Mutating a minibinder against a Deinococcus SCP2 domain

The target is an SCP2 domain-containing protein from Deinococcus.

Target sequence: MAESHLGWAAGVSPLPFQNGEELEDLLTRVFQKAADPGPVQGRLALTFAIHAPDAWLRVDGRDGHAASLSRGQSARDASSDLTFAMSGETAHAFWRGELNPVAAITAGKLKLSGPLLRALALAPGLAKVQAAYRAETGGE

Starting binder: MKKLTLELGDIPINFEKKGNKPTVKIEMTQDDPISEEEEKYLPEAYDFMESIFEEIAKRHGLSEKEKKELVKLGMKKFEEQVEKHKKQ

Computed backbone of the complex, before any changes:
Amino acid sequence: MAESHLGWAAGVSPLPFQNGEELEDLLTRVFQKAADPGPVQGRLALTFAIHAPDAWLRVDGRDGHAASLSRGQSARDASSDLTFAMSGETAHAFWRGELNPVAAITAGKLKLSGPLLRALALAPGLAKVQAAYRAETGGE
Amino acid sequence: MKKLTLELGDIPINFEKKGNKPTVKIEMTQDDPISEEEEKYLPEAYDFMESIFEEIAKRHGLSEKEKKELVKLGMKKFEEQVEKHKKQ
Repeated sequence: MAESHLGWAAGVSPLPFQNGEELEDLLTRVFQKAADPGPVQGRLALTFAIHAPDAWLRVDGRDGHAASLSRGQSARDASSDLTFAMSGETAHAFWRGELNPVAAITAGKLKLSGPLLRALALAPGLAKVQAAYRAETGGE
Repeated sequence: MKKLTLELGDIPINFEKKGNKPTVKIEMTQDDPISEEEEKYLPEAYDFMESIFEEIAKRHGLSEKEKKELVKLGMKKFEEQVEKHKKQ
């Protein structure tokens, strides 16, 4: 019998961030550590649009040479090729490797904007991002 | 009647079940034909879409027969959209 949520521990939050600034700080470190070449190789700009708490991180690989990171309002306002929208709780589970992306999408917990075929090009780098996220959150 | 509109990027999926008959509509909204670079990821896209239809069936409590029907129909509709959007 597999339960897929943490309902029994209502009122306990294991999240390693309490607000959007902490989450943006964390994600900046994660994407720097991961050094995922996918966005550069695909010449893609992607935005992670997170709510509860509100946070924005943008990875811009469009020039094909080096990815640049931005956060907050500038990331929110810039256009991107792909946008991944989710809650902070969903983002945590996803980057910990604890959330099935197909299940998250069909449940409406993860929303993709932009071309699916281009988003699939990023899949090989996901493990690097997840490993970096676990390194930044698991040692706490 | 059970309904779901799934916004999966440029591949919106509309699922509906009337009685014991699941139906699905897919209409890719991509402006340009599928590029040569994008074609490299079609095998992964087919696997991904199959998983999406299986999960839709699971979440809506479809029987095994209904699930197989939904997956078959959904994959056929997706293939039709892919062929429509290839360079011609």

All structures and outcomes here are computed predictions of the binding interface, not measurements.

Step 1. Tell me whether giving the binder aspartate in place of Glu7 and leucine in place of Phe48 compromises binding.

Prediction: No, binding is about intact, and the starting design remains the incumbent, or best so far. Phe48, in the binder's first helix, spans the target's hydrophobic Val102, Ile105, Leu116 and Leu120, whereas the smaller leucine reaches only Leu116. On the first strand, Asp7 comes to rest against target Lys111. The contacts do not make clear why the thinner packing costs so little.

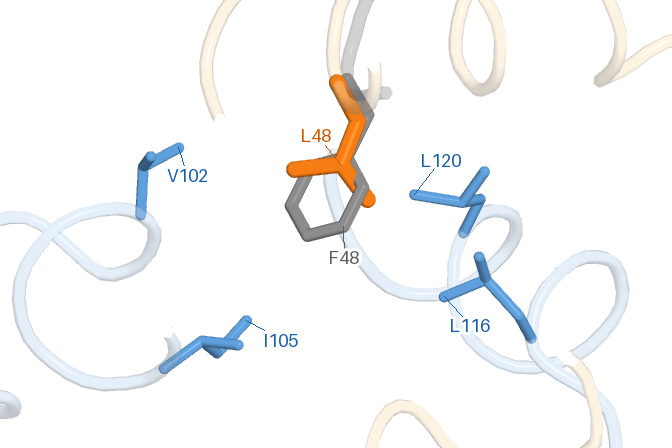
Leucine in place of Phe48 beside target Val102, Ile105, Leu116 and Leu120, with the old side chain gray, the new one orange and the target's residues blue. Throughout, dashed lines are the polar contacts of just the one model drawn; only those that persist from model to model count as bonds in the text.

Step 2. True or false: with valine in place of Ile11, glutamine in place of Tyr41 and threonine in place of Glu44, the binder binds less well than the incumbent.

Prediction: False; it binds better, and all three mutations carry forward. Val11, on the second strand, keeps isoleucine's contact with target Leu116. In the first helix, Gln41 lies against target Leu117 and Ala121, where tyrosine met Leu120 and Ala121. Thr44 settles onto Leu120, which glutamate only grazed. An uncharged side chain plausibly suits that leucine better, but the credit belongs to the set.

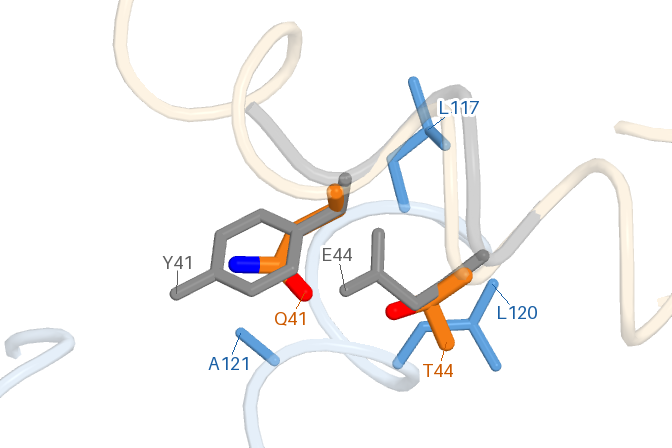
Glutamine in place of Tyr41 and threonine in place of Glu44, with target Leu117, Leu120 and Ala121.

Step 3. I'm worried about lysine in place of the binder's Leu6 and threonine in place of its Asp10. Should I be?

Prediction: Yes, binding worsens greatly, so both are dropped. Lys6 hydrogen-bonds to the backbone of target Thr106, but brings a charge to a strand position that was hydrophobic. Asp10, in the loop after that strand, pairs backbone to backbone with target Gly114, leans on Pro115 and hydrogen-bonds to the Leu116 backbone. Threonine holds on only to Gly114. Either change could be responsible.

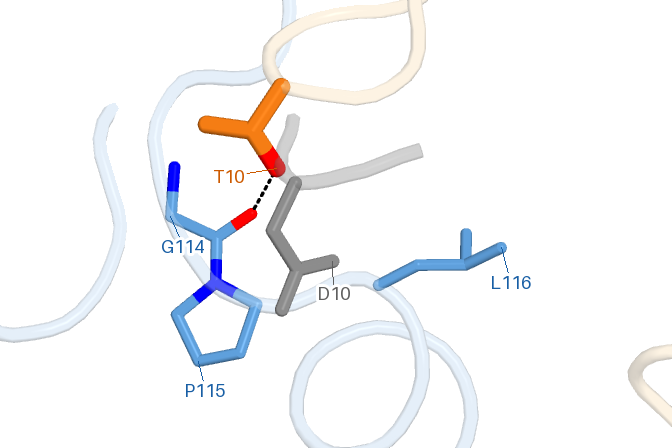
Threonine in place of Asp10, with target Gly114, Pro115 and Leu116.

Step 4. Give me a call on tyrosine in place of Asp10, glutamate in place of Gln30 and methionine in place of Ile34 in the binder's loops: keep, cut or indifferent?

Prediction: Cut; binding is far weaker. Met34 meets target Leu117 as isoleucine did, and position 30 is marginal with either residue. Tyr10 keeps the backbone pairing with target Gly114 and the contact with Pro115, but loses the bond to the Leu116 backbone. That loss is the likeliest suspect, since a carboxylate is well suited to accepting a hydrogen bond from a backbone amide.

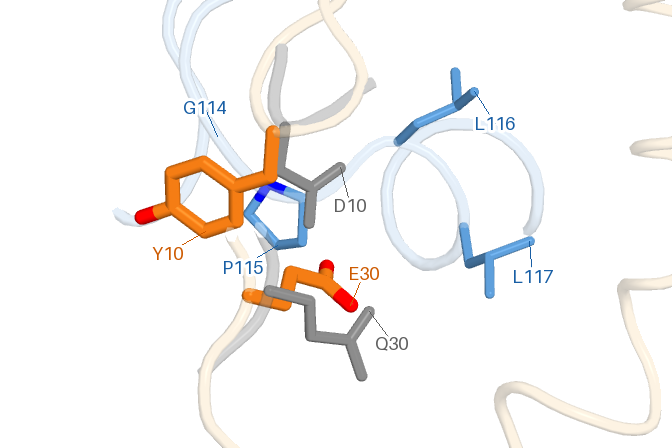
Tyrosine in place of Asp10 and glutamate in place of Gln30, with target Gly114, Pro115, Leu116 and Leu117.

Step 5. With methionine in place of Gln41, tyrosine in place of Arg59 and valine in place of Lys67, does the binder bind more or less avidly?

Prediction: Apparently neither, and the incumbent stays. Met41 trades target Leu117 for Leu120 while keeping Ala121. Tyr59, farther along the same helix, covers target Thr106 and Ala107 as arginine did, without its hydrogen bond to the Thr106 backbone, which therefore seems dispensable. Position 67, in the second helix, has no lasting target contact either way.

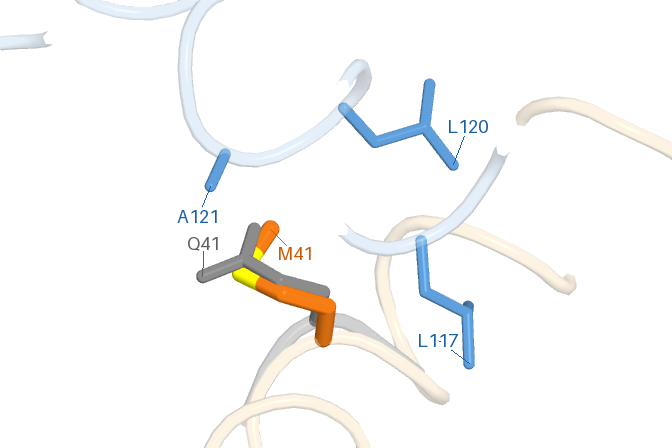
Methionine in place of Gln41, with target Leu117, Leu120 and Ala121.

Step 6. Would asparagine in place of Leu8 and glutamine in place of Ile34 make the binder better?

Prediction: Probably not; it looks much worse and is discarded. Leu8, on the first strand, rested on target Ile105 and Leu116, and Ile34 on Leu117. Asn8 has no steady partner, and Gln34 merely brushes target Arg118. The binder shifts on the target, and its Asp10 lets go of Gly114, Pro115 and Leu116. Polar amides are probably poor substitutes on so greasy a surface.

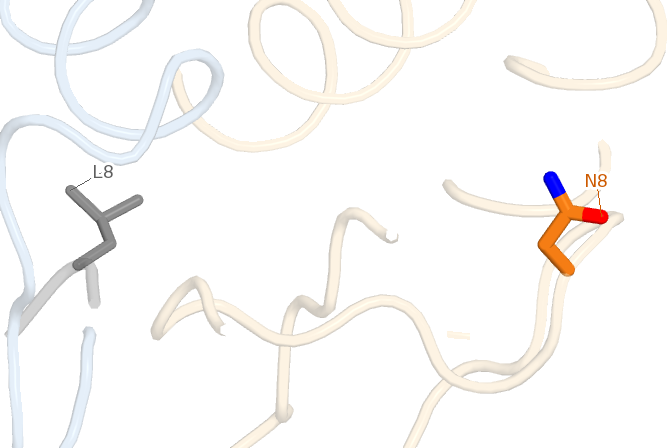
Asparagine in place of Leu8, with the old binder laid onto the new pose and no target residue near enough to draw.

Step 7. Tell me whether leucine in place of the binder's Pro12 and valine in place of its Ile26 compromise binding.

Prediction: They don't; they strengthen it, and this design becomes the incumbent. Neither position, on the second and third strands respectively, holds a contact with the target before or after. Binder Leu8 even slips off target Leu116, and binder Ile52 off Thr106, so the contacts do not explain the gain. Proline lacks a backbone amide hydrogen and often disrupts strands, so replacing it may steady the binder's sheet.

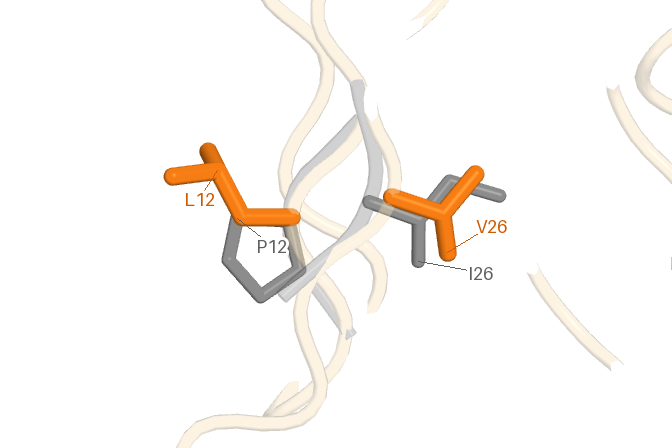
Leucine in place of Pro12 and valine in place of Ile26, with no target residue near enough to draw.

Step 8. True or false: with lysine in place of Glu16 and leucine in place of Met28, the binder no longer binds as well as the incumbent.

Prediction: False; it binds about as well, and the incumbent stands. Both are strand positions without steady target contacts, which may be why even a charge reversal passes unnoticed. Elsewhere, binder Leu8 regains target Leu116 while binder Leu6 loses Thr106.

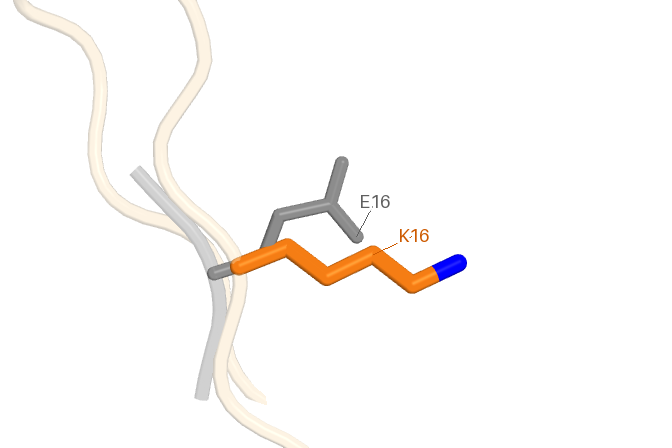
Lysine in place of Glu16, with no target residue near enough to draw.

Step 9. Should I worry about lysine in place of the binder's Glu16 when it comes with aspartate in place of Ser35?

Prediction: No, the pair seems to leave binding alone, and it is not adopted. Lys16 again makes no steady contact. Loop residue 35, idle as serine, now forms a salt bridge with target Arg118, as does binder Glu38. Ion pairs exposed to water often gain little over the hydration they give up, which may be the case here.

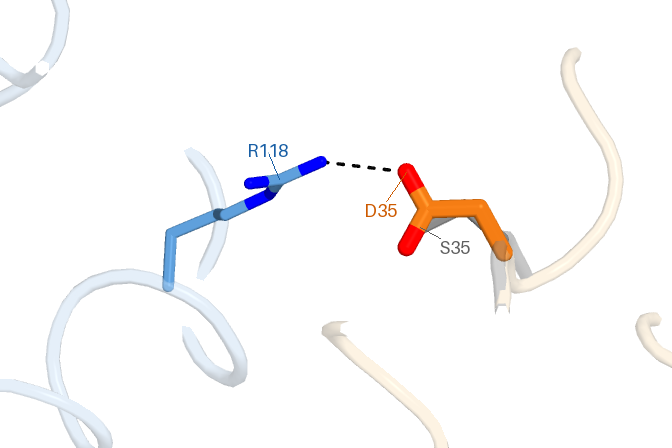
Aspartate in place of Ser35, with target Arg118.

Step 10. What is your call on phenylalanine in place of both Glu7 and Asp10 of the binder: keep, cut or indifferent?

Prediction: Cut; binding worsens. Phe7 gives up glutamate's faint touch on target Lys111. Phe10, like the earlier tyrosine, keeps target Gly114 and Pro115 but forfeits the hydrogen bond to the Leu116 backbone, and no new bond takes over. Binder Gln41 also leaves target Leu117. The missing bond is again a plausible cause, though it is not isolated.

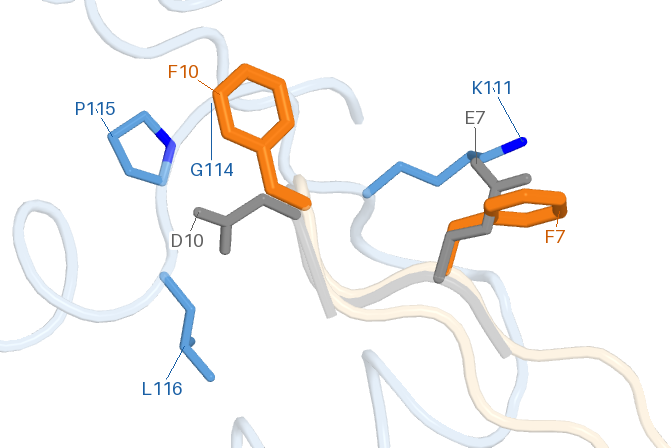
Phenylalanine in place of Asp10 and of Glu7, with target Lys111, Gly114, Pro115 and Leu116.

Step 11. After isoleucine in place of Leu8, glutamate in place of Asp32 and leucine in place of Lys86, does the binder bind more or less avidly?

Prediction: Apparently neither; binding looks unchanged, and the incumbent holds. Ile8 sits on target Ile105 just as leucine does, and loop positions 32 and 86 stay out of steady contact. Set beside the asparagine of step 6, this suggests that hydrophobic character matters more at position 8 than exact shape.

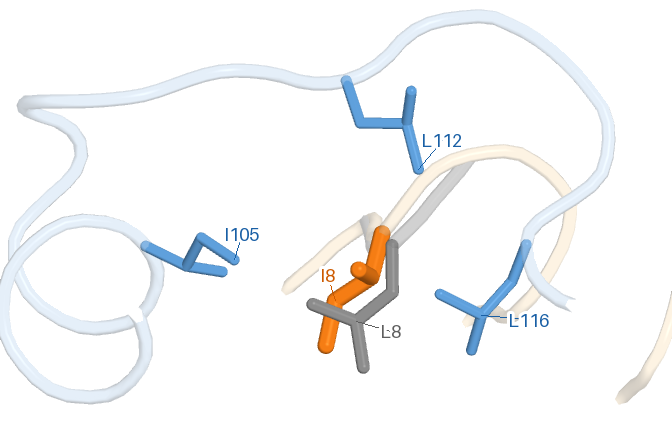
Isoleucine in place of Leu8, with target Ile105, Leu112 and Leu116.

Step 12. Would phenylalanine in place of Gln41 and leucine in place of Ala45 improve the binder?

Prediction: Probably not; it looks worse, and both are set aside. Phe41 keeps target Ala121 but loses Leu117. A helical turn away, Leu45 presses against target Leu116, Leu117 and Leu120, where alanine only skimmed the latter two. More hydrophobic contact is thus no guarantee of a gain, and the two larger side chains may crowd this part of the interface.

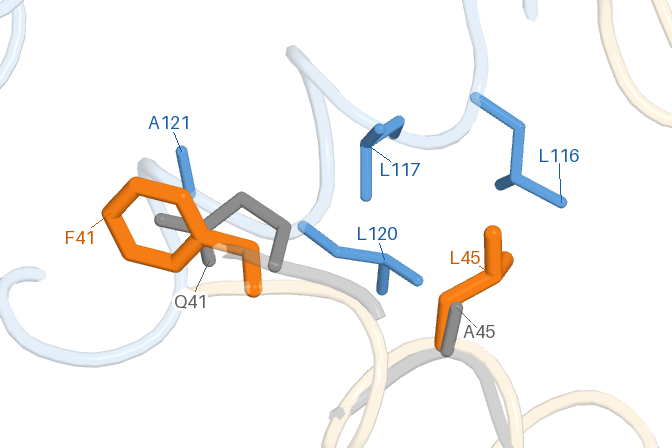
Phenylalanine in place of Gln41 and leucine in place of Ala45, with target Leu116, Leu117, Leu120 and Ala121.

Step 13. Tell me whether binding suffers when the binder has phenylalanine in place of Leu8, serine in place of Asp10 and asparagine in place of Arg59.

Prediction: No, it is about intact, and the incumbent remains. Ser10 loses aspartate's hydrogen bonds and hardly reaches target Gly114 and Pro115. However, Phe8 extends from target Ile105 to Leu116, and binder Gly9 gains a backbone bond with Leu116, which may compensate. Asn59 swaps arginine's packing against target Thr106 and Ala107 for a hydrogen bond to Thr106.

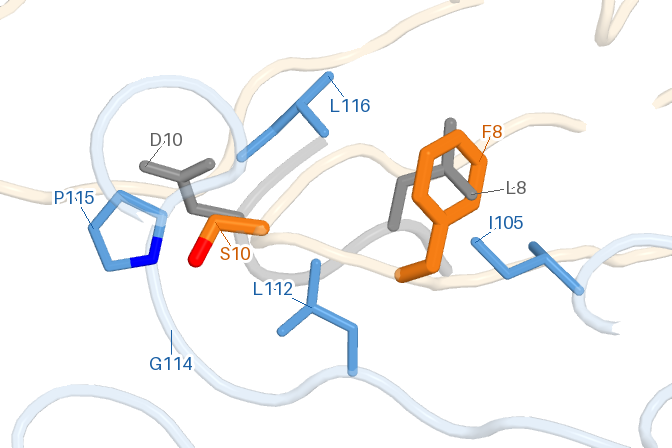
Phenylalanine in place of Leu8 and serine in place of Asp10, with target Ile105, Leu112, Gly114, Pro115 and Leu116.

Step 14. True or false: with glycine in place of Leu6, glutamine in place of Glu38 and tyrosine in place of Phe48, the binder binds less well than the incumbent.

Prediction: True, far less well, so none is kept. Gly6 abandons leucine's contacts with target Ile105 and Thr106, while Gln38 preserves glutamate's with Leu117 and Arg118. Tyr48 retains target Val102 and Leu120 but loses Ile105 and Leu116. Since leucine at 48 shed contacts harmlessly in step 1, suspicion falls on the emptied position 6 or on a hydroxyl entering the hydrophobic patch.

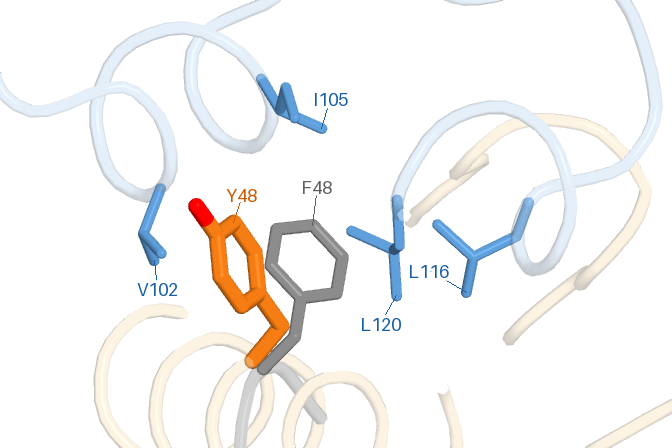
Tyrosine in place of Phe48, with target Val102, Ile105, Leu116 and Leu120.

Step 15. I'm worried about tryptophan in place of the binder's Leu8 and phenylalanine in place of its Asp10. Should I be?

Prediction: No, binding stays about level, and so the incumbent is retained. Trp8 keeps target Ile105, adds Lys111, Leu112 and Leu116, and hydrogen-bonds to the Leu110 backbone. Phe10 lies along target Ser113, Gly114 and Pro115 without aspartate's hydrogen bonds, while binder Gly9 again pairs with the Leu116 backbone. Phe10 was part of a worse design in step 10, so an aromatic residue at 8 may offset the loss of Asp10.

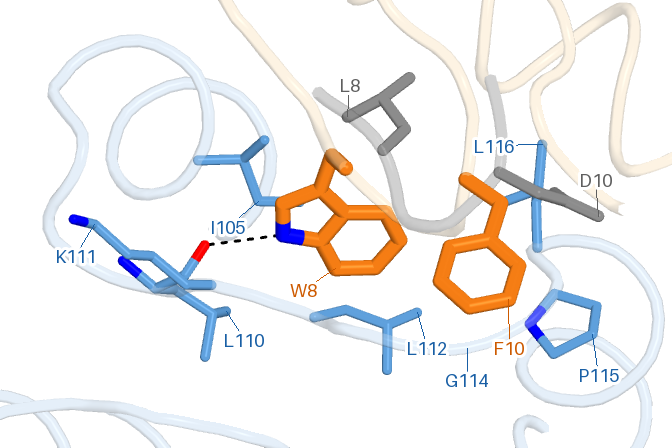
Tryptophan in place of Leu8 and phenylalanine in place of Asp10, with target Ile105, Leu110, Lys111, Leu112, Gly114, Pro115 and Leu116.

Step 16. Give me a call on aspartate in place of the binder's Val11 and leucine in place of its Gln41: keep, cut or indifferent?

Prediction: Cut; binding worsens sharply. Leu41 meets target Leu120 and Ala121, just as the tolerated methionine did, which points toward position 11. There aspartate all but loses valine's contact with target Leu116, and neighboring Asp10 loses Pro115 and its bond to the Leu116 backbone. New salt bridges from binder Asp32 and Glu38 to target Arg118 do not rescue the design.

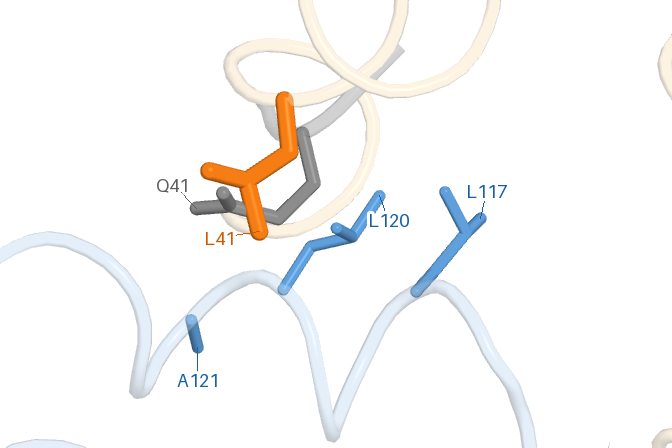
Leucine in place of Gln41, with target Leu117, Leu120 and Ala121.

Step 17. After phenylalanine in place of Ile34 and aspartate in place of Met49, does the binder bind more or less avidly?

Prediction: Much less avidly, it seems, and both are dropped. Phe34 still meets target Leu117, but binder Glu38 stops packing against Leu117 and Arg118, forming a salt bridge with the latter instead, and binder Leu6 leaves Ile105. Asp49, in the first helix, loses methionine's light touch on target Leu116. A charge so near the hydrophobic patch may be costly, though the bulk at 34 could also contribute.

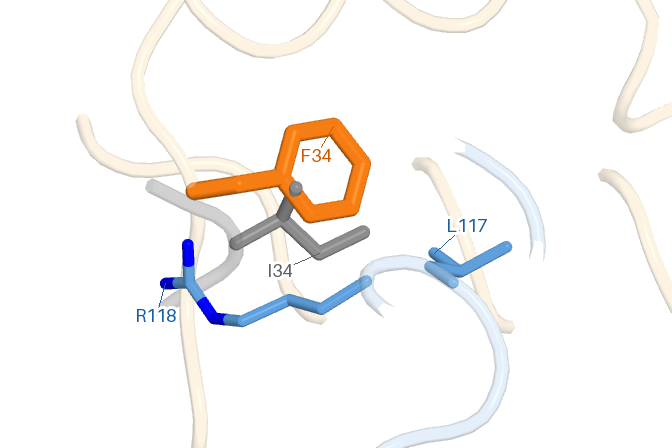
Phenylalanine in place of Ile34, with target Leu117 and Arg118 and the old binder laid onto the new pose.

The best design overall is the incumbent from step 7, carrying Val11, Leu12, Val26, Gln41 and Thr44. It is predicted to bind far better than the starting design, and its modelled interface is a confident one.

Final binder: MKKLTLELGDVLINFEKKGNKPTVKVEMTQDDPISEEEEKQLPTAYDFMESIFEEIAKRHGLSEKEKKELVKLGMKKFEEQVEKHKKQ

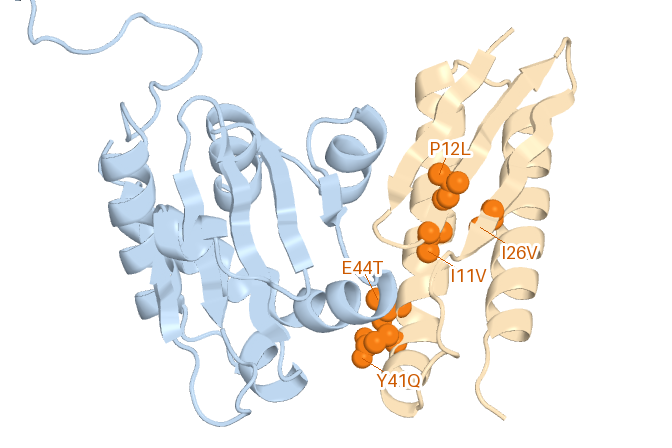
The whole final complex, with the target pale blue, the binder pale orange and the side chains that differ from the start as orange spheres.

The predictions favor a binder that covers the target's hydrophobic Val102, Ile105, Leu116, Leu117 and Leu120 with nonpolar side chains. That means leucine at binder position 6, an aliphatic or aromatic residue at 8, valine at 11, isoleucine at 34, Leu42 against Leu117, and phenylalanine or leucine at 48. Binder Ser51, Ile52 and Glu55 complete the cover over Val102.

They also favor hydrogen bonds to the target's backbone, from binder Gly9 to Leu112 and from Asp10 to Gly114 and Leu116. Designs lacking Asp10 hold level only when an aromatic residue occupies position 8 and Gly9 takes up the bond to Leu116. Glutamine or methionine at 41, threonine at 44 and a proline-free position 12 all appear in the better-faring designs, and position 59 tolerates varied side chains.

The features to avoid, each inferred from combined mutations, are lysine or glycine at 6, polar or charged residues at 8, 11, 34 and 49, tyrosine at 48, and added bulk at 41 and 45 together. Extra salt bridges to target Arg118 bring no predicted gain.